The starting design was an antibody Fv that sat against the strands and loops of a PqqD family protein from the Terrabacteria group. Every structure and binding outcome described here is a computer prediction, with nothing measured at the bench.

Target sequence: MKIKEGFLLRKMDGMGVVAPVGKASERFNGMATLNETGILLWETMQRETSRQGLIQALLAAYEVSEERAAQDVDAFLHKAREAGLVEE

Starting design: VH: EVQLVESGGGLVQPGGSLRLSCAASGFTLSSYAMSWVRQAPGKGPEWVANIYRNSSDKHYVDSVKGRFTISRDNAKNSLYLQMNSLRAEDTAVYYCARIDVAIFAFAYWGQGTLVTVSS VL: DIQMTQSPSSLSASVGDRVTVTCRASEFVYIFLNWYQQKPGKAPKVLIYAASSLQSGVPSRFSGSGSGTDFTLTISSLQPEDFATYYCQQGETDAFTFGQGTKLEIK

Residues are numbered sequentially along each chain, not by an antibody scheme. The heavy-chain loops gathered around the target's M12 and D13, with heavy-chain R53 forming a salt bridge to D13. Light-chain CDR-L3 held the target's R10, while CDR-L1 covered a hydrophobic patch made of target L8, A19, V21 and M31. This design was the first reference, meaning the best design so far, on which each mutant was built and against which it was judged.

The first mutant combined heavy-chain Y52→F and light-chain G91→L. The tyrosine had rested against target M12 and D13, and the glycine's backbone had hydrogen-bonded to target R10. Predicted binding rose, and this mutant became the reference. Both positions kept their contacts, so the tyrosine hydroxyl seemed dispensable. Nearby, heavy-chain R53 and F104 gained contact with target M15 and M31, respectively. Neither substitution could be credited alone.

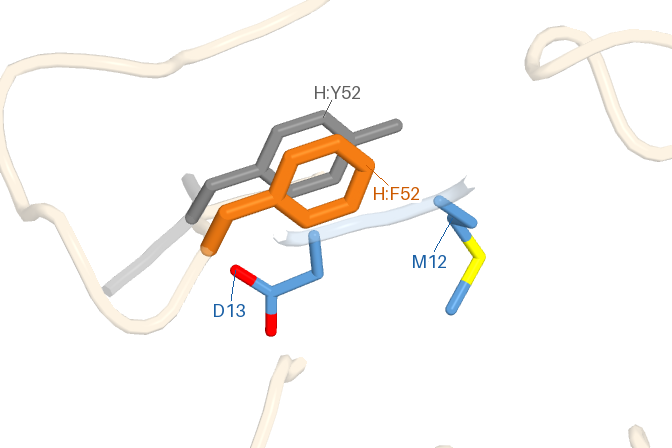
Heavy-chain Y52→F beside target M12 and D13, with the old side chain gray, the new one orange and target residues blue. These views use one predicted model apiece and draw its polar contacts as dashes; the description keeps to bonds found in a majority of the models.

Heavy-chain F104→W changed a CDR-H3 residue lying against target R10, M12, V17 and M31. This mutant was a far worse predicted binder than the reference. No reliable bound structure emerged, which suggested that tryptophan's double ring was too big for the site.

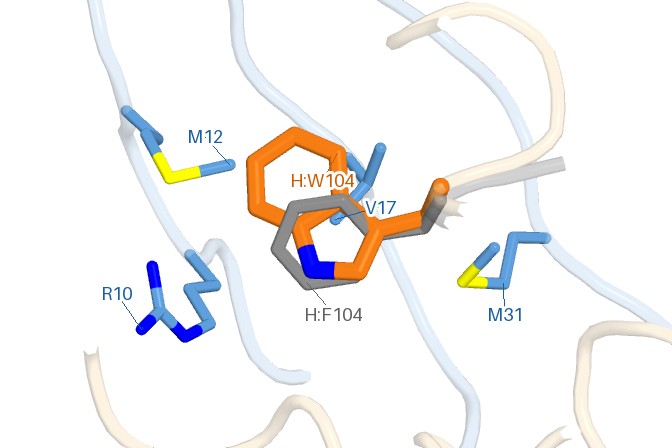
Heavy-chain F104→W with target R10, M12, V17 and M31.

Heavy-chain Y32→K replaced a CDR-H1 tyrosine that only grazed target D13. It made for an essentially unchanged binder in the predictions and was not kept. The lysine also just brushed D13, probably too peripheral for its positive charge to help.

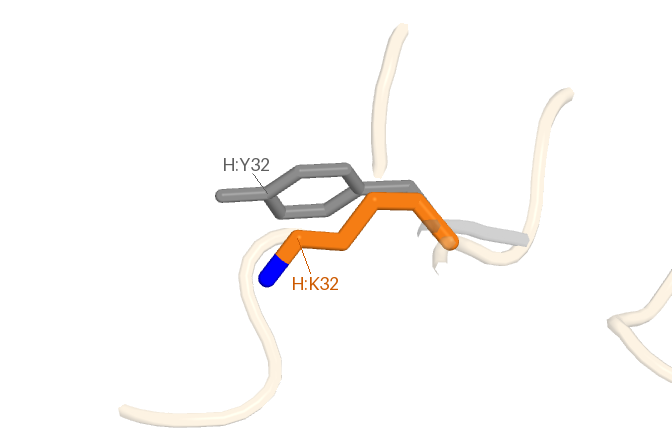
Heavy-chain Y32→K, with no target residue near enough to draw.

Light-chain D94→E lengthened the acidic side chain that formed a salt bridge with target R10. Carrying it, the antibody was expected to bind worse than the reference. The glutamate hardly reached R10, and neighboring light-chain T93 lost its backbone hydrogen bond to that arginine. Since the charge was unchanged, its placement was the likely problem.

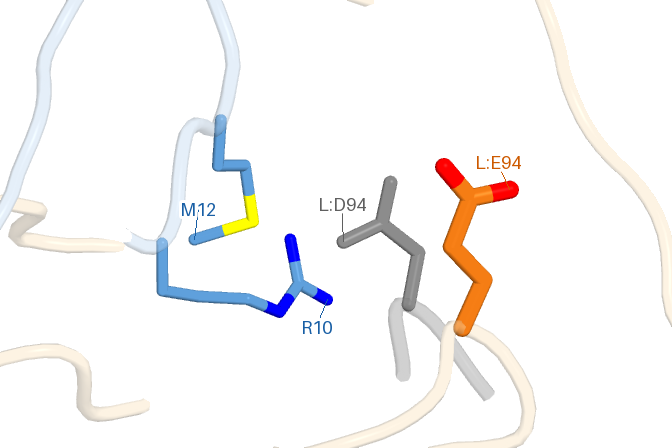
Light-chain D94→E with target R10 and M12.

Next came heavy-chain F104→L with light-chain F32→I and E92→L. F104 had touched target R10, M12, V17 and M31, and F32 had spanned target L8, R10, V17, A19 and M31. E92 had bonded to R10 through its backbone. Computed affinity was raised, and all three substitutions entered the reference.

Both leucines preserved their predecessors' contacts, whereas I32 touched only R10. Heavy-chain V101 picked up target M12, and light-chain I31 picked up target P20. Smaller side chains may have let the loops settle more comfortably, though their separate contributions were unresolved.

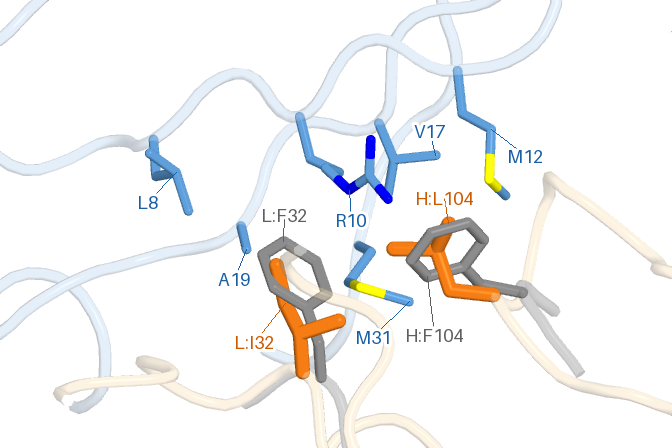
Heavy-chain F104→L and light-chain F32→I with target L8, R10, M12, V17, A19 and M31.

Light-chain Y30→L, I32→L and T93→D were tried together. Y30 had covered target L8 and V21, while I32 leaned on target R10 and T93's backbone hydrogen-bonded to it. Modelled binding dropped sharply. All three positions kept their partners, although heavy-chain L104 lost target V17 and M31. The contacts did not clearly explain so large a fall.

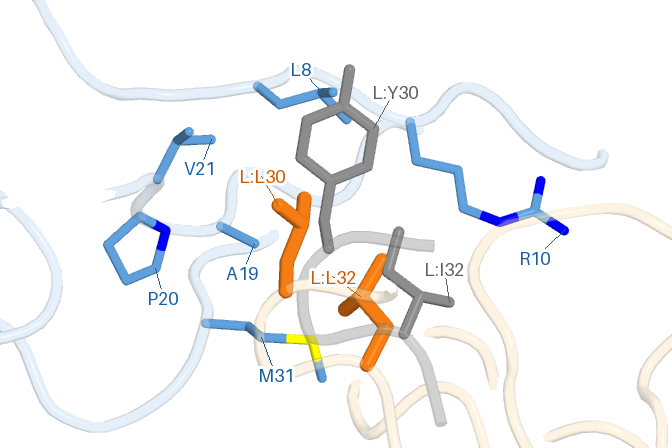
Light-chain Y30→L and I32→L with target L8, R10, A19, P20, V21 and M31.

Another mutant paired heavy-chain L104→Y with light-chain Y49→F. The leucine had nestled among target R10, M12, V17 and M31, while Y49, a framework residue, skimmed M31. The result was a much worse predicted binder than the reference, and it could not be placed on the target with confidence. Crowding at position 104 was a plausible cause, as tyrosine extends beyond the phenylalanine once accommodated there, but the framework change could also have contributed.

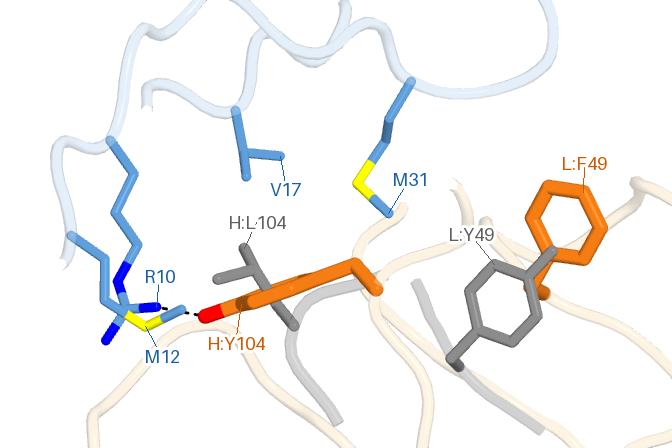
Heavy-chain L104→Y and light-chain Y49→F with target R10, M12, V17 and M31.

Heavy-chain L104→W replaced that same leucine, with the same target neighbors, as a single substitution. It made for a far worse binder by computation, with no dependable bound arrangement. Tryptophan had now fared badly in two backgrounds, strengthening the case for a size limit.

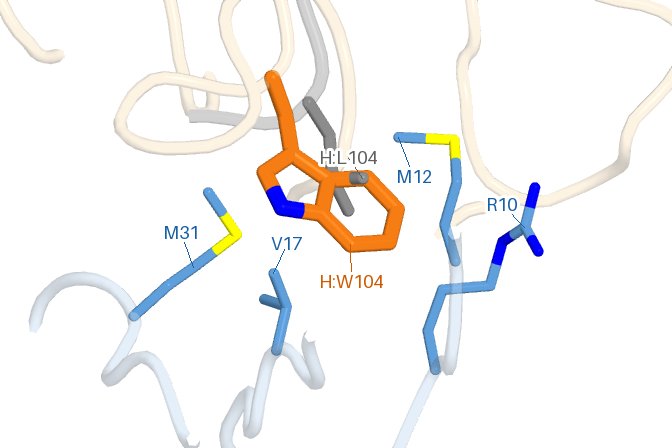
Heavy-chain L104→W with target R10, M12, V17 and M31.

Heavy-chain I103→Y and L104→A came with light-chain A50→F. All three old residues had touched target M31, I103 only faintly, and L104 also met R10, M12 and V17. With these changes, the antibody was predicted to bind far worse than the reference. Y103 found no stable partner and A104 scarcely reached target M12, although F50 lay against V17 and M31. Alanine may have left a gap that the new rings could not make up for.

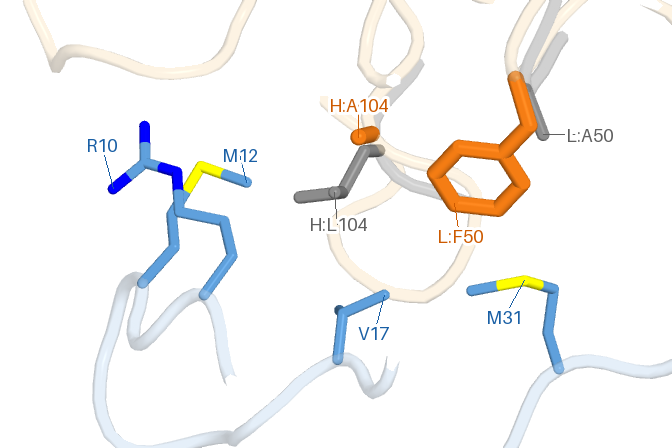
Heavy-chain L104→A and light-chain A50→F with target R10, M12, V17 and M31.

Heavy-chain F52→W and light-chain L92→V altered a ring resting on target M12 and D13 and a residue whose backbone bonded to target R10. Expected affinity was neither appreciably raised nor lowered, so the reference stood. Both new residues kept those interactions amid some repacking elsewhere. Position 52 apparently had room for a larger ring, and the backbone bond at 92 did not seem to need a particular side chain.

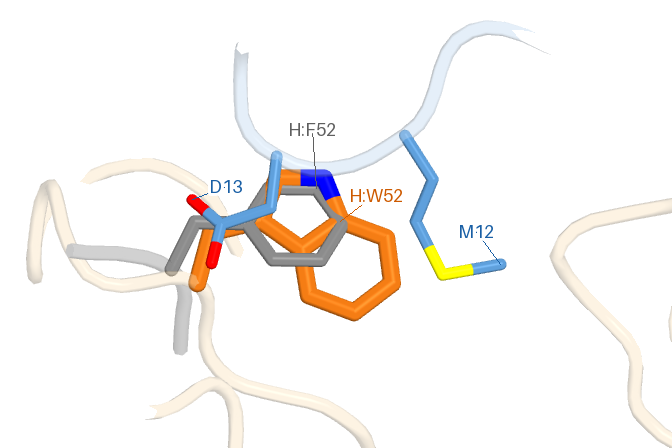
Heavy-chain F52→W with target M12 and D13.

Heavy-chain R53→E reversed the charge of a residue that had held target D13 through a salt bridge and hydrogen bonds while also touching M15. Predicted binding fell steeply. The glutamate still touched D13 and bonded to the backbone of target G14, but the salt bridge and hydrogen bonds to D13 vanished, as did heavy-chain F52's contact with it. Trading attraction for repulsion was the likely cause.

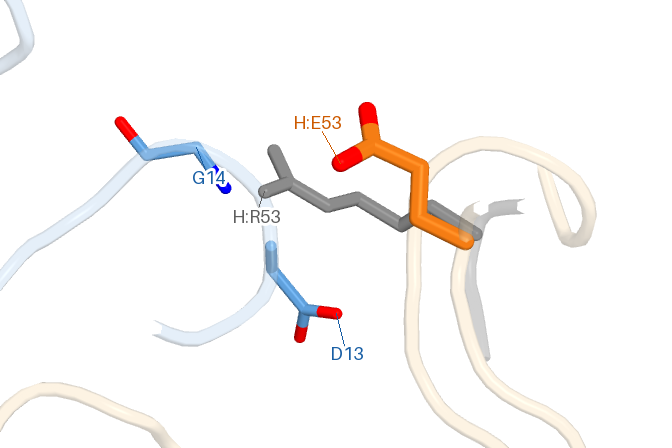
Heavy-chain R53→E with target D13 and G14, the old binder overlaid on the new pose.

Light-chain L91→G restored the original glycine where leucine had bonded to target R10 through its backbone. This mutant was a far better predicted binder and became the reference. The bond remained, heavy-chain I99 and light-chain D94 gained contact with target M12, and light-chain I32 took over target A19 from I31. Heavy-chain L104 let go of target M31.

Glycine's small size or flexibility probably allowed a closer fit around M12. The result also hinted that the first mutant had owed its gain to heavy-chain Y52→F, though the surroundings had changed since then.

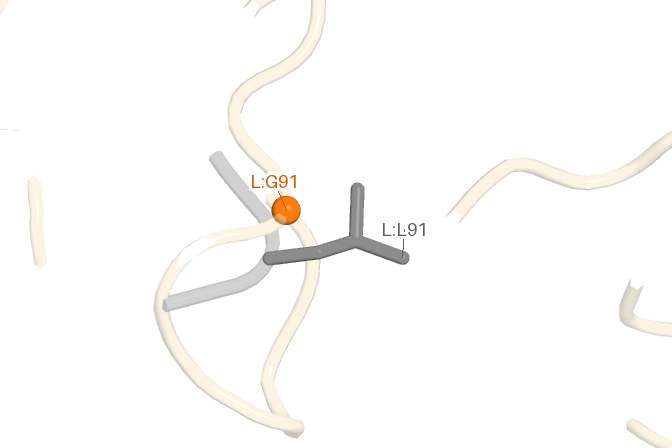
Light-chain L91→G, with no target residue near enough to draw.

Heavy-chain Y32→N, A33→N and A102→M followed. Y32 had grazed target D13, A33 had sat against it, and A102 had lightly touched target V17, T33 and M31. The trio made for a much worse modelled binder, with no trustworthy structure to inspect. Enlarging either alanine might have caused crowding, but the cause remained uncertain.

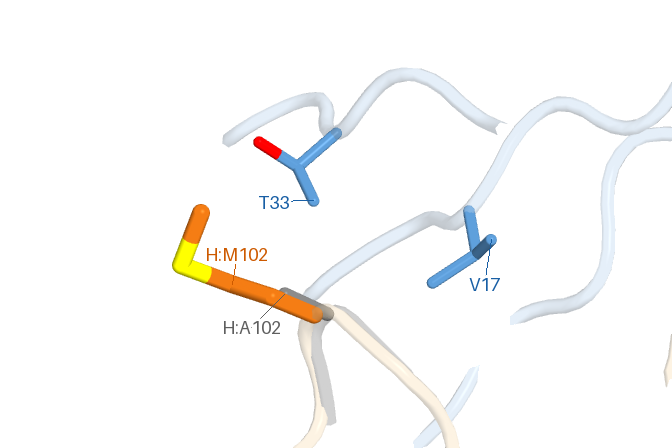
Heavy-chain A102→M with target V17 and T33.

Heavy-chain F52→Y was paired with light-chain D94→A. F52 had contacted target M12 and D13, and D94 had both bridged to target R10 and touched M12. Carrying the pair, the antibody was expected to bind far worse than the reference. Y52 kept the ring's contacts, but A94 made only glancing contact with R10, and light-chain I32 lost that arginine. The missing salt bridge was the likeliest explanation, although the restored hydroxyl may have added a cost.

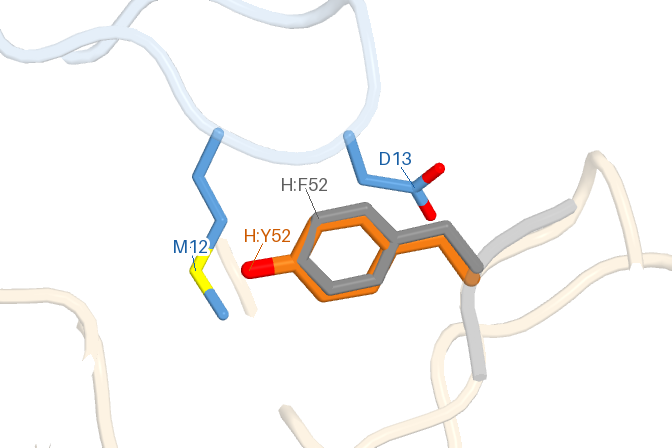
Heavy-chain F52→Y with target M12 and D13.

Light-chain Y30→K, I31→L and S53→H changed CDR-L1 and CDR-L2. Y30 had lain on target L8 and V21, I31 on P20 and G30, and S53 had just reached G30. Computed affinity was greatly lowered. K30 kept the tyrosine's partners, L31 kept only P20, and H53 met target N29 and hydrogen-bonded to its backbone. Meanwhile, light-chain I32 lost target R10 and light-chain D94 lost target M12. Those losses, or a charge placed on a hydrophobic patch, may have outweighed the new bond.

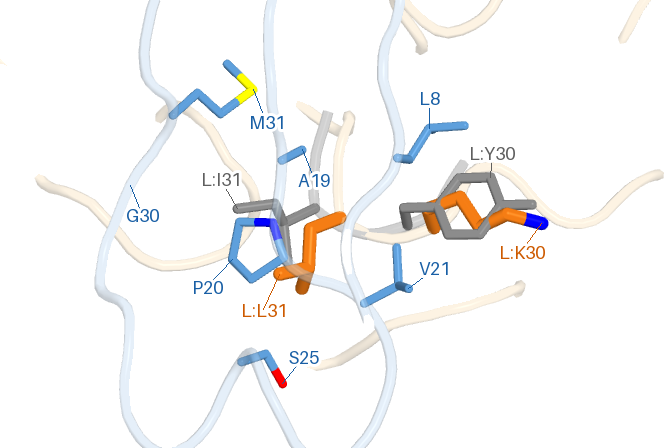
Light-chain I31→L and Y30→K with target L8, A19, P20, V21, S25, G30 and M31.

The best design overall was the reference produced by light-chain L91→G, predicted to bind far better than the start and with a confidently modelled interface. It retained heavy-chain Y52→F and F104→L and light-chain F32→I and E92→L.

Final design: VH: EVQLVESGGGLVQPGGSLRLSCAASGFTLSSYAMSWVRQAPGKGPEWVANIFRNSSDKHYVDSVKGRFTISRDNAKNSLYLQMNSLRAEDTAVYYCARIDVAILAFAYWGQGTLVTVSS VL: DIQMTQSPSSLSASVGDRVTVTCRASEFVYIILNWYQQKPGKAPKVLIYAASSLQSGVPSRFSGSGSGTDFTLTISSLQPEDFATYYCQQGLTDAFTFGQGTKLEIK

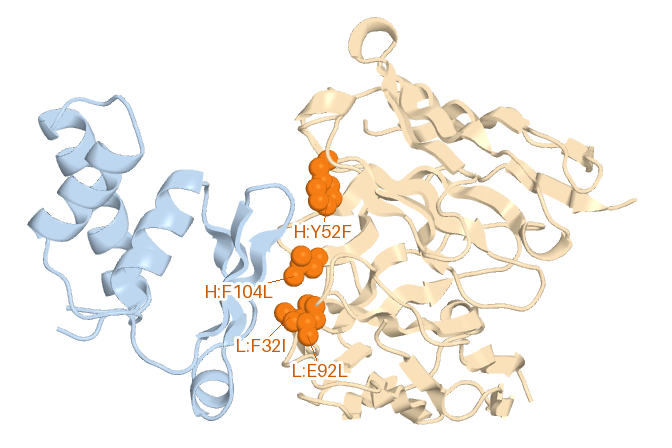
The whole final complex, with the target pale blue, the binder pale orange and side chains that differ from the start as orange spheres.

For this target, the predictions favored a binder organized around its R10, M12 and D13. The two charged residues called for opposite charges: arginine at heavy-chain 53 for D13, and aspartate at light-chain 94 for R10, supported by backbone hydrogen bonds from light-chain 91 to 93. Glycine suited position 91 in the final setting. Target M12 was best served by hydrophobic surroundings, including an aromatic ring at heavy-chain 52, a medium-sized residue such as leucine at heavy-chain 104, heavy-chain I99 and V101, and light-chain F96. Light-chain Y30, I31 and I32 covered the adjoining patch, and mutants that disturbed this set fared poorly, though always with several changes at once.

The predictions argued against reversing the charge at heavy-chain 53, lengthening light-chain D94 or putting tryptophan at heavy-chain 104. Less directly, they also discouraged removing the acid at light-chain 94 and using tyrosine or alanine at heavy-chain 104. Well-placed charges and modestly sized hydrophobic side chains were favored over added bulk.